# Minibinder design against an Actinomycetes pyruvoyl-dependent arginine decarboxylase

Target, pyruvoyl-dependent arginine decarboxylase: MTNLTEQDASGASSAGLFTIRVSAGSGKGRTSMAAFDSALRSAGVADHNLIRLSSIIPPASVIDVCKPEQQLRGTFGDALYCVYAAAFATERGDDAVSGIGWSRATDGSGRGLFVEHTGHAEEQVRTMINASLTDMANGRSESFAFEDIVLSSARCGGQPACSVVVATYRTAGWGAA

Starting binder: SEEDRRNMLAIRELRRLRRQSEPERGRRAYVAGHRVFYQTYERTGSVDESLREAKRAFAEAYA

All structures and outcomes here are computed predictions, with no laboratory measurement behind them.

## Y30L, R35N and K55F

In the starting binder, the first incumbent, Tyr30 rests against target Val62 and Arg35 against target Gly108, while Lys55 has no steady contact. Should the binder carry these mutations, its predicted affinity falls sharply. No reliable pose emerges, so any explanation is inference, but the shorter side chains at 30 and 35 may loosen helix 2.

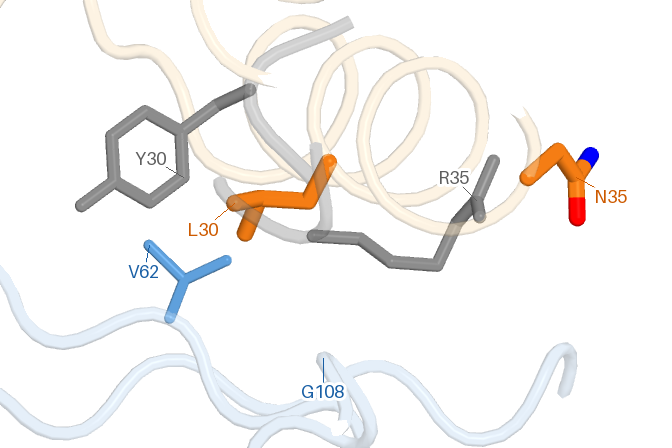
Y30L and R35N overlaid on the earlier pose near target Val62 and Gly108, with old side chains gray, new ones orange and target residues blue. The close-ups each come from a single predicted structure, whose polar contacts are dashed; only those that persist from model to model count as bonds in the text.

## R27G, Y38R and E42R

Binder Arg27 touches target Leu17, and Glu42 hydrogen-bonds to target Thr106. Binder Tyr38 lies against target Arg104, Thr106 and Ala145 and hydrogen-bonds to Glu147. With these mutations engineered in, the target is expected to find a much looser partner. Replacing a ring with a positive charge beside target Arg104 is one plausible cause.

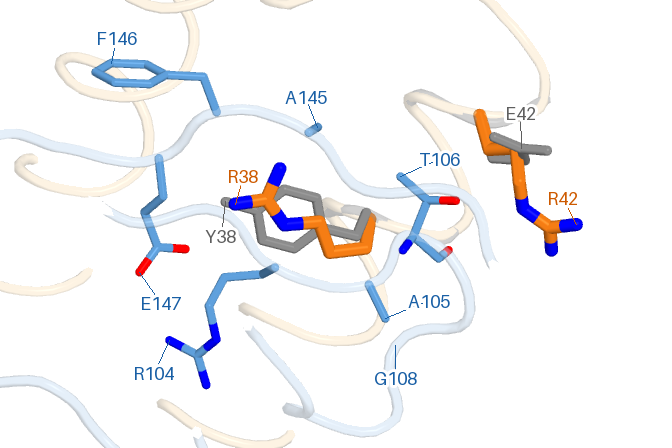
Y38R and E42R overlaid on the earlier pose near target Arg104, Thr106 and Glu147.

## M8N, R19Y and Y38W

Alongside Tyr38, this mutant changes Met8, which covers target Phe146 and Asp148, and Arg19, which binds target Asp64 and the Val65 backbone. Its modelled binding trails the incumbent's by far. Losing hydrophobic packing and a salt bridge could suffice, so the tryptophan cannot be judged separately.

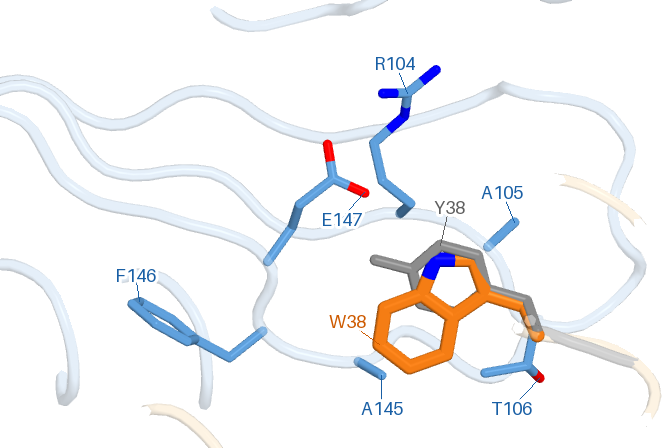
Y38W overlaid on the earlier pose near target Arg104, Thr106 and Glu147.

## R15L, R18W and E42N

Binder Arg15 and Arg18 form salt bridges with target Asp148 and Asp64 respectively, and Glu42 meets target Thr106. Relative to the incumbent, this is predicted to be a far poorer binder. Hydrophobic replacements probably leave the two carboxylates less well compensated.

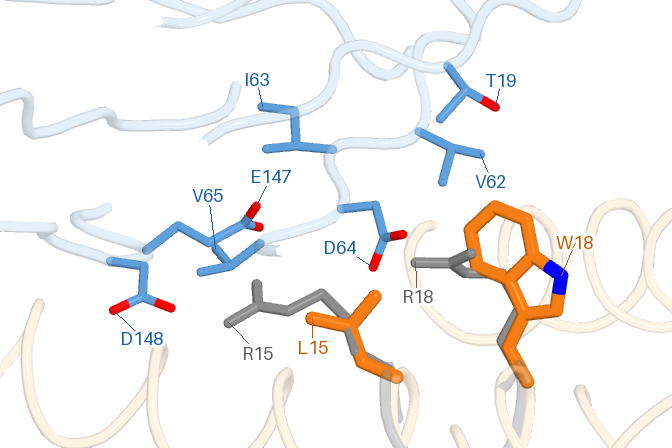
R15L and R18W overlaid on the earlier pose near target Asp64 and Asp148.

## I11M, R16E and R18L

Binder Ile11 leans on target Glu147, Arg16 has no steady partner, and Arg18 pairs with target Asp64. The short version: predicted binding is about the same, and the incumbent stays.

Met11 keeps the contact with target Glu147, while Leu18 only grazes target Val62, and some helix 2 contacts lapse. The Arg18 salt bridge looks dispensable, perhaps because binder Arg19 also serves that aspartate.

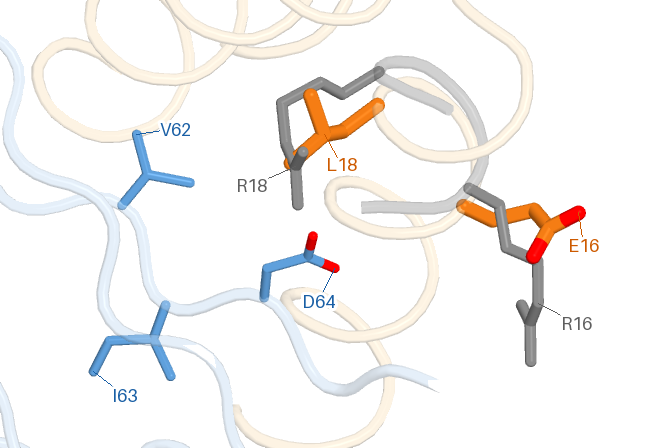
R18L and R16E, shown with target Val62, Ile63 and Asp64.

## R19E, R35E and Y38R

These mutations reverse the charges facing target Asp64 and Gly108 and remove the ring beside target Arg104. The computed binding call is greatly weakened. Repulsion is a likely reason, since Glu19 would face an aspartate and Arg38 another arginine.

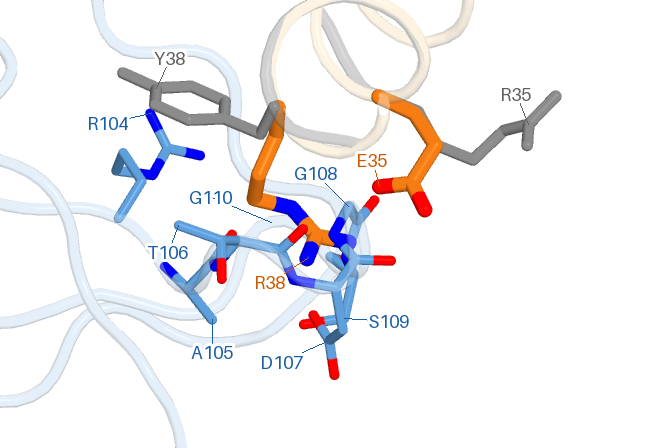
Y38R and R35E overlaid on the earlier pose near target Arg104, Asp107 and Gly108.

## I11N, R12N and R35Q

Amides replace Ile11, which touches target Glu147, Arg12, which pairs with target Asp148, and Arg35, beside target Gly108. Should the binder carry all three, its affinity is expected to drop steeply. The lost salt bridge may matter, as may polarity at position 11, where methionine is tolerated.

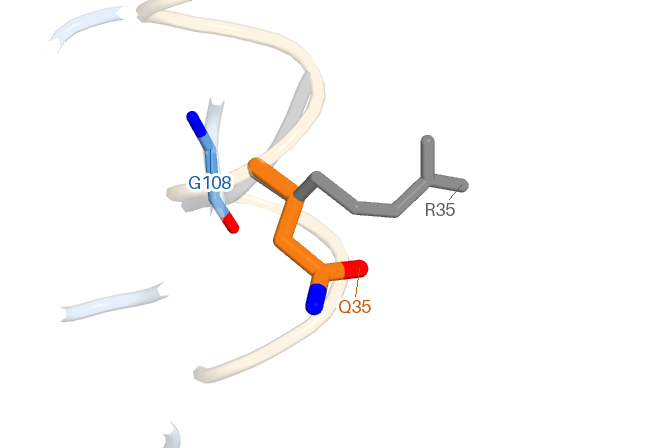
R35Q overlaid on the earlier pose near target Gly108.

## R15Y, R16E and Y38W

Binder Arg15 pairs with target Asp148, Arg16 is free, and Tyr38 hydrogen-bonds to target Glu147. If these mutations go in, the target meets a far looser partner in the prediction. R16E has already appeared in a neutral mutant, so suspicion falls on the missing salt bridge or the larger ring.

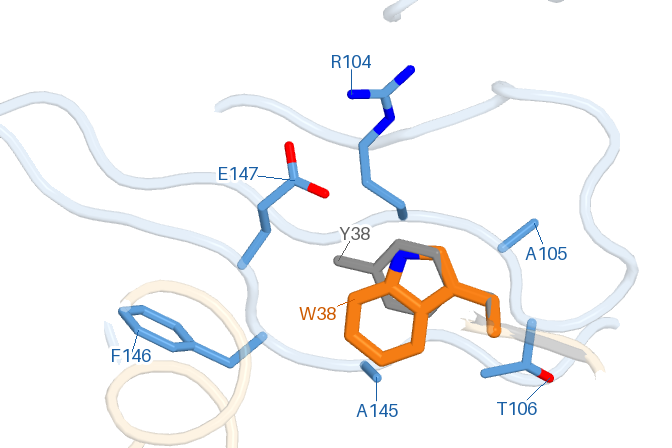
Y38W overlaid on the earlier pose near target Arg104, Ala145 and Glu147.

## Y30T, Y41R and E42N

Binder Tyr30, Tyr41 and Glu42 contact target Val62, Ala145 and Thr106 respectively. This mutant's predicted binding surpasses the incumbent's, and all three mutations are carried forward.

Thr30 still touches target Val62, Arg41 only brushes target Ala145, and Asn42 hydrogen-bonds to the backbone of target Thr106. On helix 1, Asn7 gains a bond to the target's Phe146 backbone, and Arg12 and Arg15 add packing. In exchange, Tyr38 leaves target Arg104 and Gln39 loses its bond to target Asp107. Removing a negative charge near that aspartate may help, though no mutation is isolated.

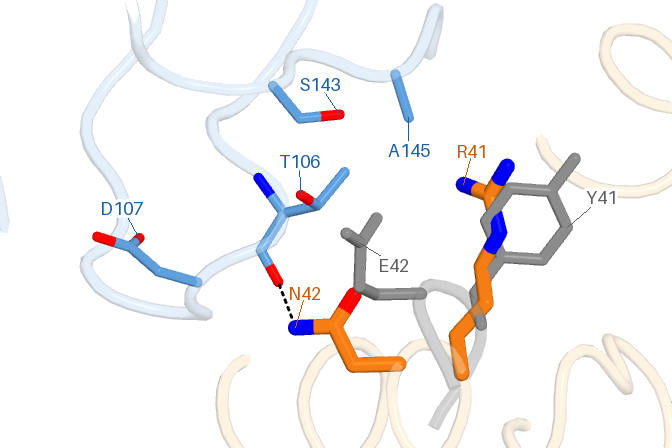
E42N and Y41R, shown with target Thr106, Asp107 and Ala145.

## N7D, R15L and R41L

In the new incumbent, Asn7 bonds to the target's Phe146 backbone, Arg15 engages target Val65 and Asp148, and Arg41 skims target Ala145. Relative to it, these mutations make a much poorer binder in the model. Removing an arginine while adding an aspartate probably suits this acidic stretch of the target badly.

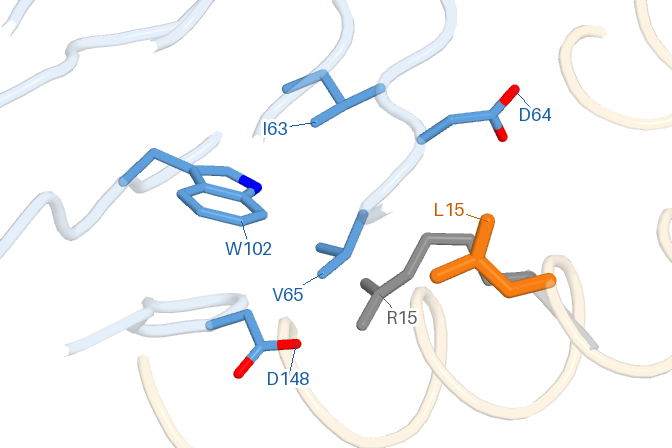
R15L overlaid on the earlier pose near target Val65 and Asp148.

## Y38W, R41Y and N42Q

Binder Tyr38 now lies against target Thr106, Gly108, Ala145 and Glu147, with Arg41 at the margin and Asn42 bonded to the target's Thr106 backbone. In short, expect much worse binding. The longer glutamine may miss that bond, or tryptophan may fit poorly among these neighbours.

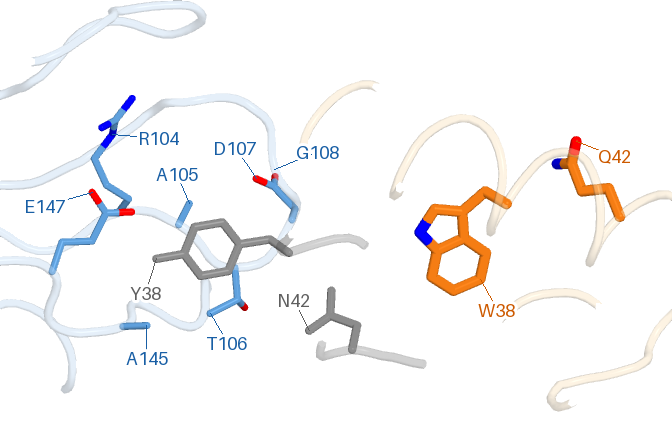
Y38W and N42Q overlaid on the earlier pose near target Thr106 and Glu147.

## M8K, R19I and N42Q

Binder Met8 spans target Phe146 to Asp148, Arg19 now only skirts target Val65, Cys66 and Gln70, and Asn42 holds target Thr106. The call on predicted binding is severely weakened. Lysine may bring charge into a site that needs nonpolar packing, although N42Q is again a suspect.

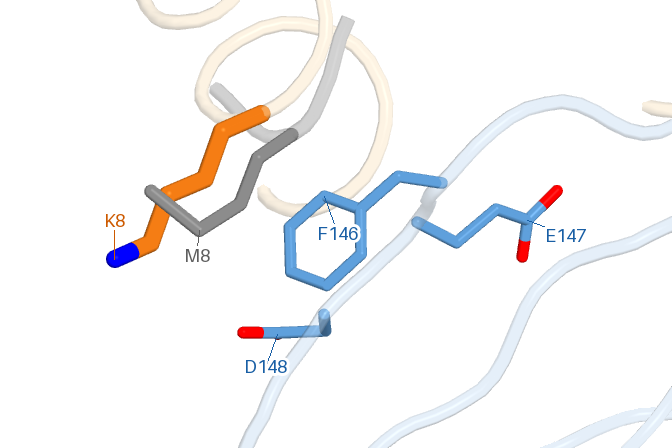
M8K overlaid on the earlier pose near target Phe146, Glu147 and Asp148.

## I11T, R35N and Y38E

Binder Ile11 and Tyr38 both press on target Glu147, while Arg35 hardly reaches target Gly108. Should the binder take these mutations, its computed affinity plunges. Glu38 would give up aromatic packing and face another carboxylate, which seems the likeliest cause.

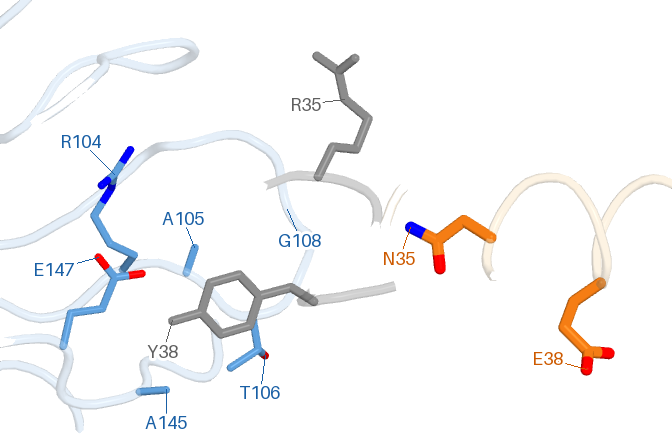
Y38E and R35N overlaid on the earlier pose near target Gly108 and Glu147.

## H34N, R41H and N42E

Binder His34 rests on target Arg104 and hydrogen-bonds to target Glu147, while Arg41 and Asn42 lie by target Ala145 and Thr106. With these mutations built in, the target is predicted to find a much looser partner. Asparagine may be unable to bridge as histidine does, and the returning negative charge at 42 may add to the cost.

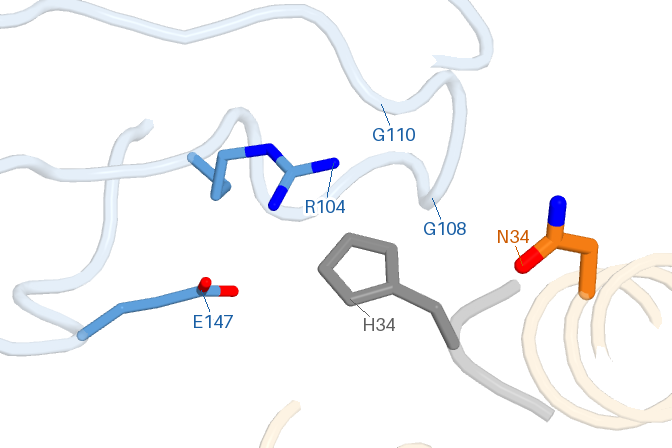
H34N overlaid on the earlier pose near target Arg104 and Glu147.

## R16E, T30Y and N42R

Binder Arg16 has no steady contact, Thr30 touches target Val62, and Asn42 bonds to the target's Thr106 backbone. Modelled binding exceeds the incumbent's, and this mutant takes its place.

Arg42 hydrogen-bonds to target Thr106 and lies against target Asp107, where its charge is plausibly welcome. Its earlier poor showing may therefore reflect the accompanying R27G and Y38R. Tyr30 keeps target Val62, and Glu16 stays free. Binder Tyr38 regains target Arg104 while losing packing on Glu147, Gln39 recovers its backbone bond, and Arg27 bonds to target Ser13.

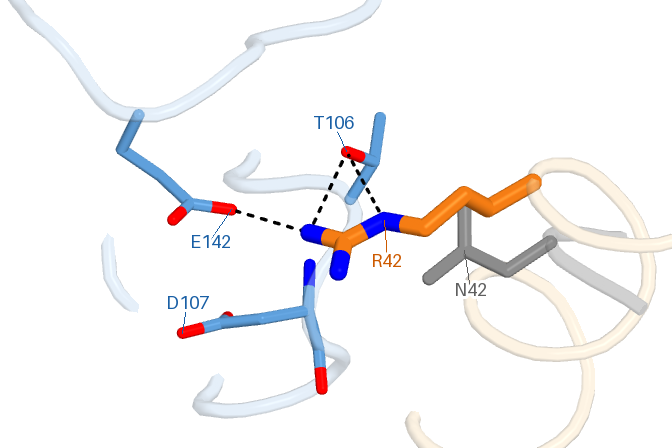
N42R, shown with target Thr106, Asp107 and Glu142.

## G33A, Y38W and R41Y

Binder Gly33 has no steady contact, Tyr38 touches target Arg104 and Thr106 and bonds to Glu147, and Arg41 grazes target Ala145. Relative to the incumbent, this mutant is predicted to be a better binder, and it is carried forward.

Trp38 keeps the hydrogen bond and spreads across target Arg104, Thr106, Ala145 and Glu147. Binder Arg12 gains a bond to the target's Ile149 backbone, while Asn7 and Arg27 lose their hydrogen bonds. Neither Ala33 nor Tyr41 steadily touches the target, though alanine may stabilize helix 2.

Y38W and R41Y fare badly alongside N42Q, so the broader ring is no complete explanation. The difference lies somewhere among binder positions 16, 30, 33 and 42.

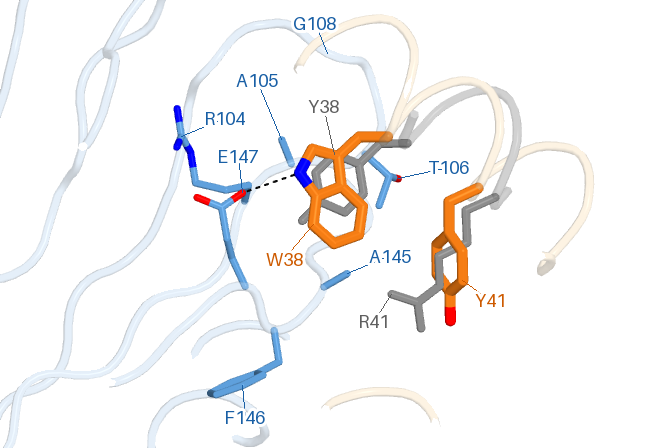
Y38W and R41Y, shown with target Arg104, Thr106, Ala145 and Glu147.

## D4E, R15F and E24K

Binder Asp4 touches target Phe146, Arg15 pairs with target Asp148, and Glu24 has no steady partner. The short version: far worse predicted binding, so the incumbent stands. The lost salt bridge is the probable cause, as every mutant replacing Arg15 does similarly badly.

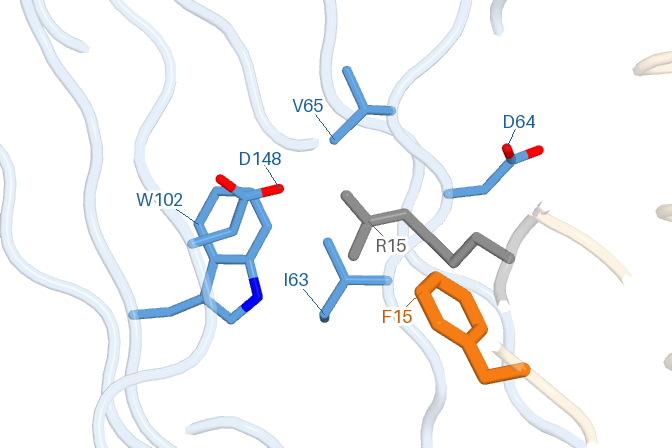
R15F overlaid on the earlier pose near target Val65, Trp102 and Asp148.

## The resulting design and what the predictions favor

The best design is the G33A, Y38W and R41Y mutant, which differs from the start by R16E, G33A, Y38W and E42R. Its interface is confidently modelled, and its predicted binding is far better than the starting binder's.

Final sequence: SEEDRRNMLAIRELRELRRQSEPERGRRAYVAAHRVFWQTYRRTGSVDESLREAKRAFAEAYA

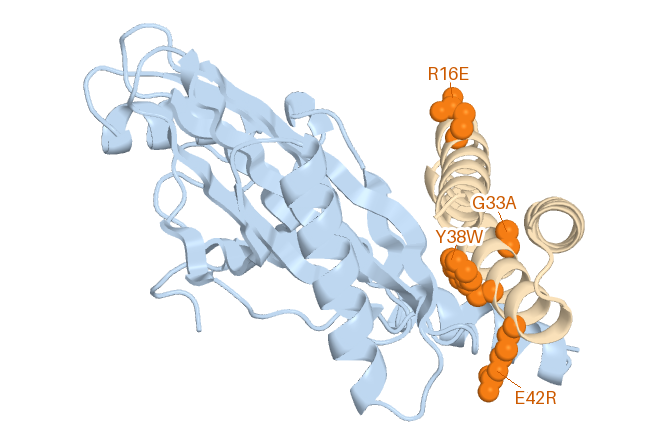
The final complex, with the target pale blue, the binder pale orange and side chains that differ from the start as orange spheres.

Because mutations always come in groups, individual preferences remain inferences. On binder helix 1, the predictions favor arginines at 12 and 15 for target Asp148 and at 19 for target Asp64, with nonpolar side chains at 8 and 11 over target Phe146 to Asp148. Positions 16 and 18 appear more forgiving.

On helix 2, they favor His34 and an aromatic hydrogen-bond donor at 38, both bridging target Arg104 and Glu147. Tryptophan succeeds there only in the design that also has Ala33 and Arg42. Binder Arg35, Gln39 and Arg42 suit the target loop from Thr106 to Gly108, while position 30 accepts tyrosine or threonine.

The predictions disfavor removing the arginines at 12, 15, 19 or 35, replacing His34, putting polar residues at 8 or 11, and placing either charge at 38.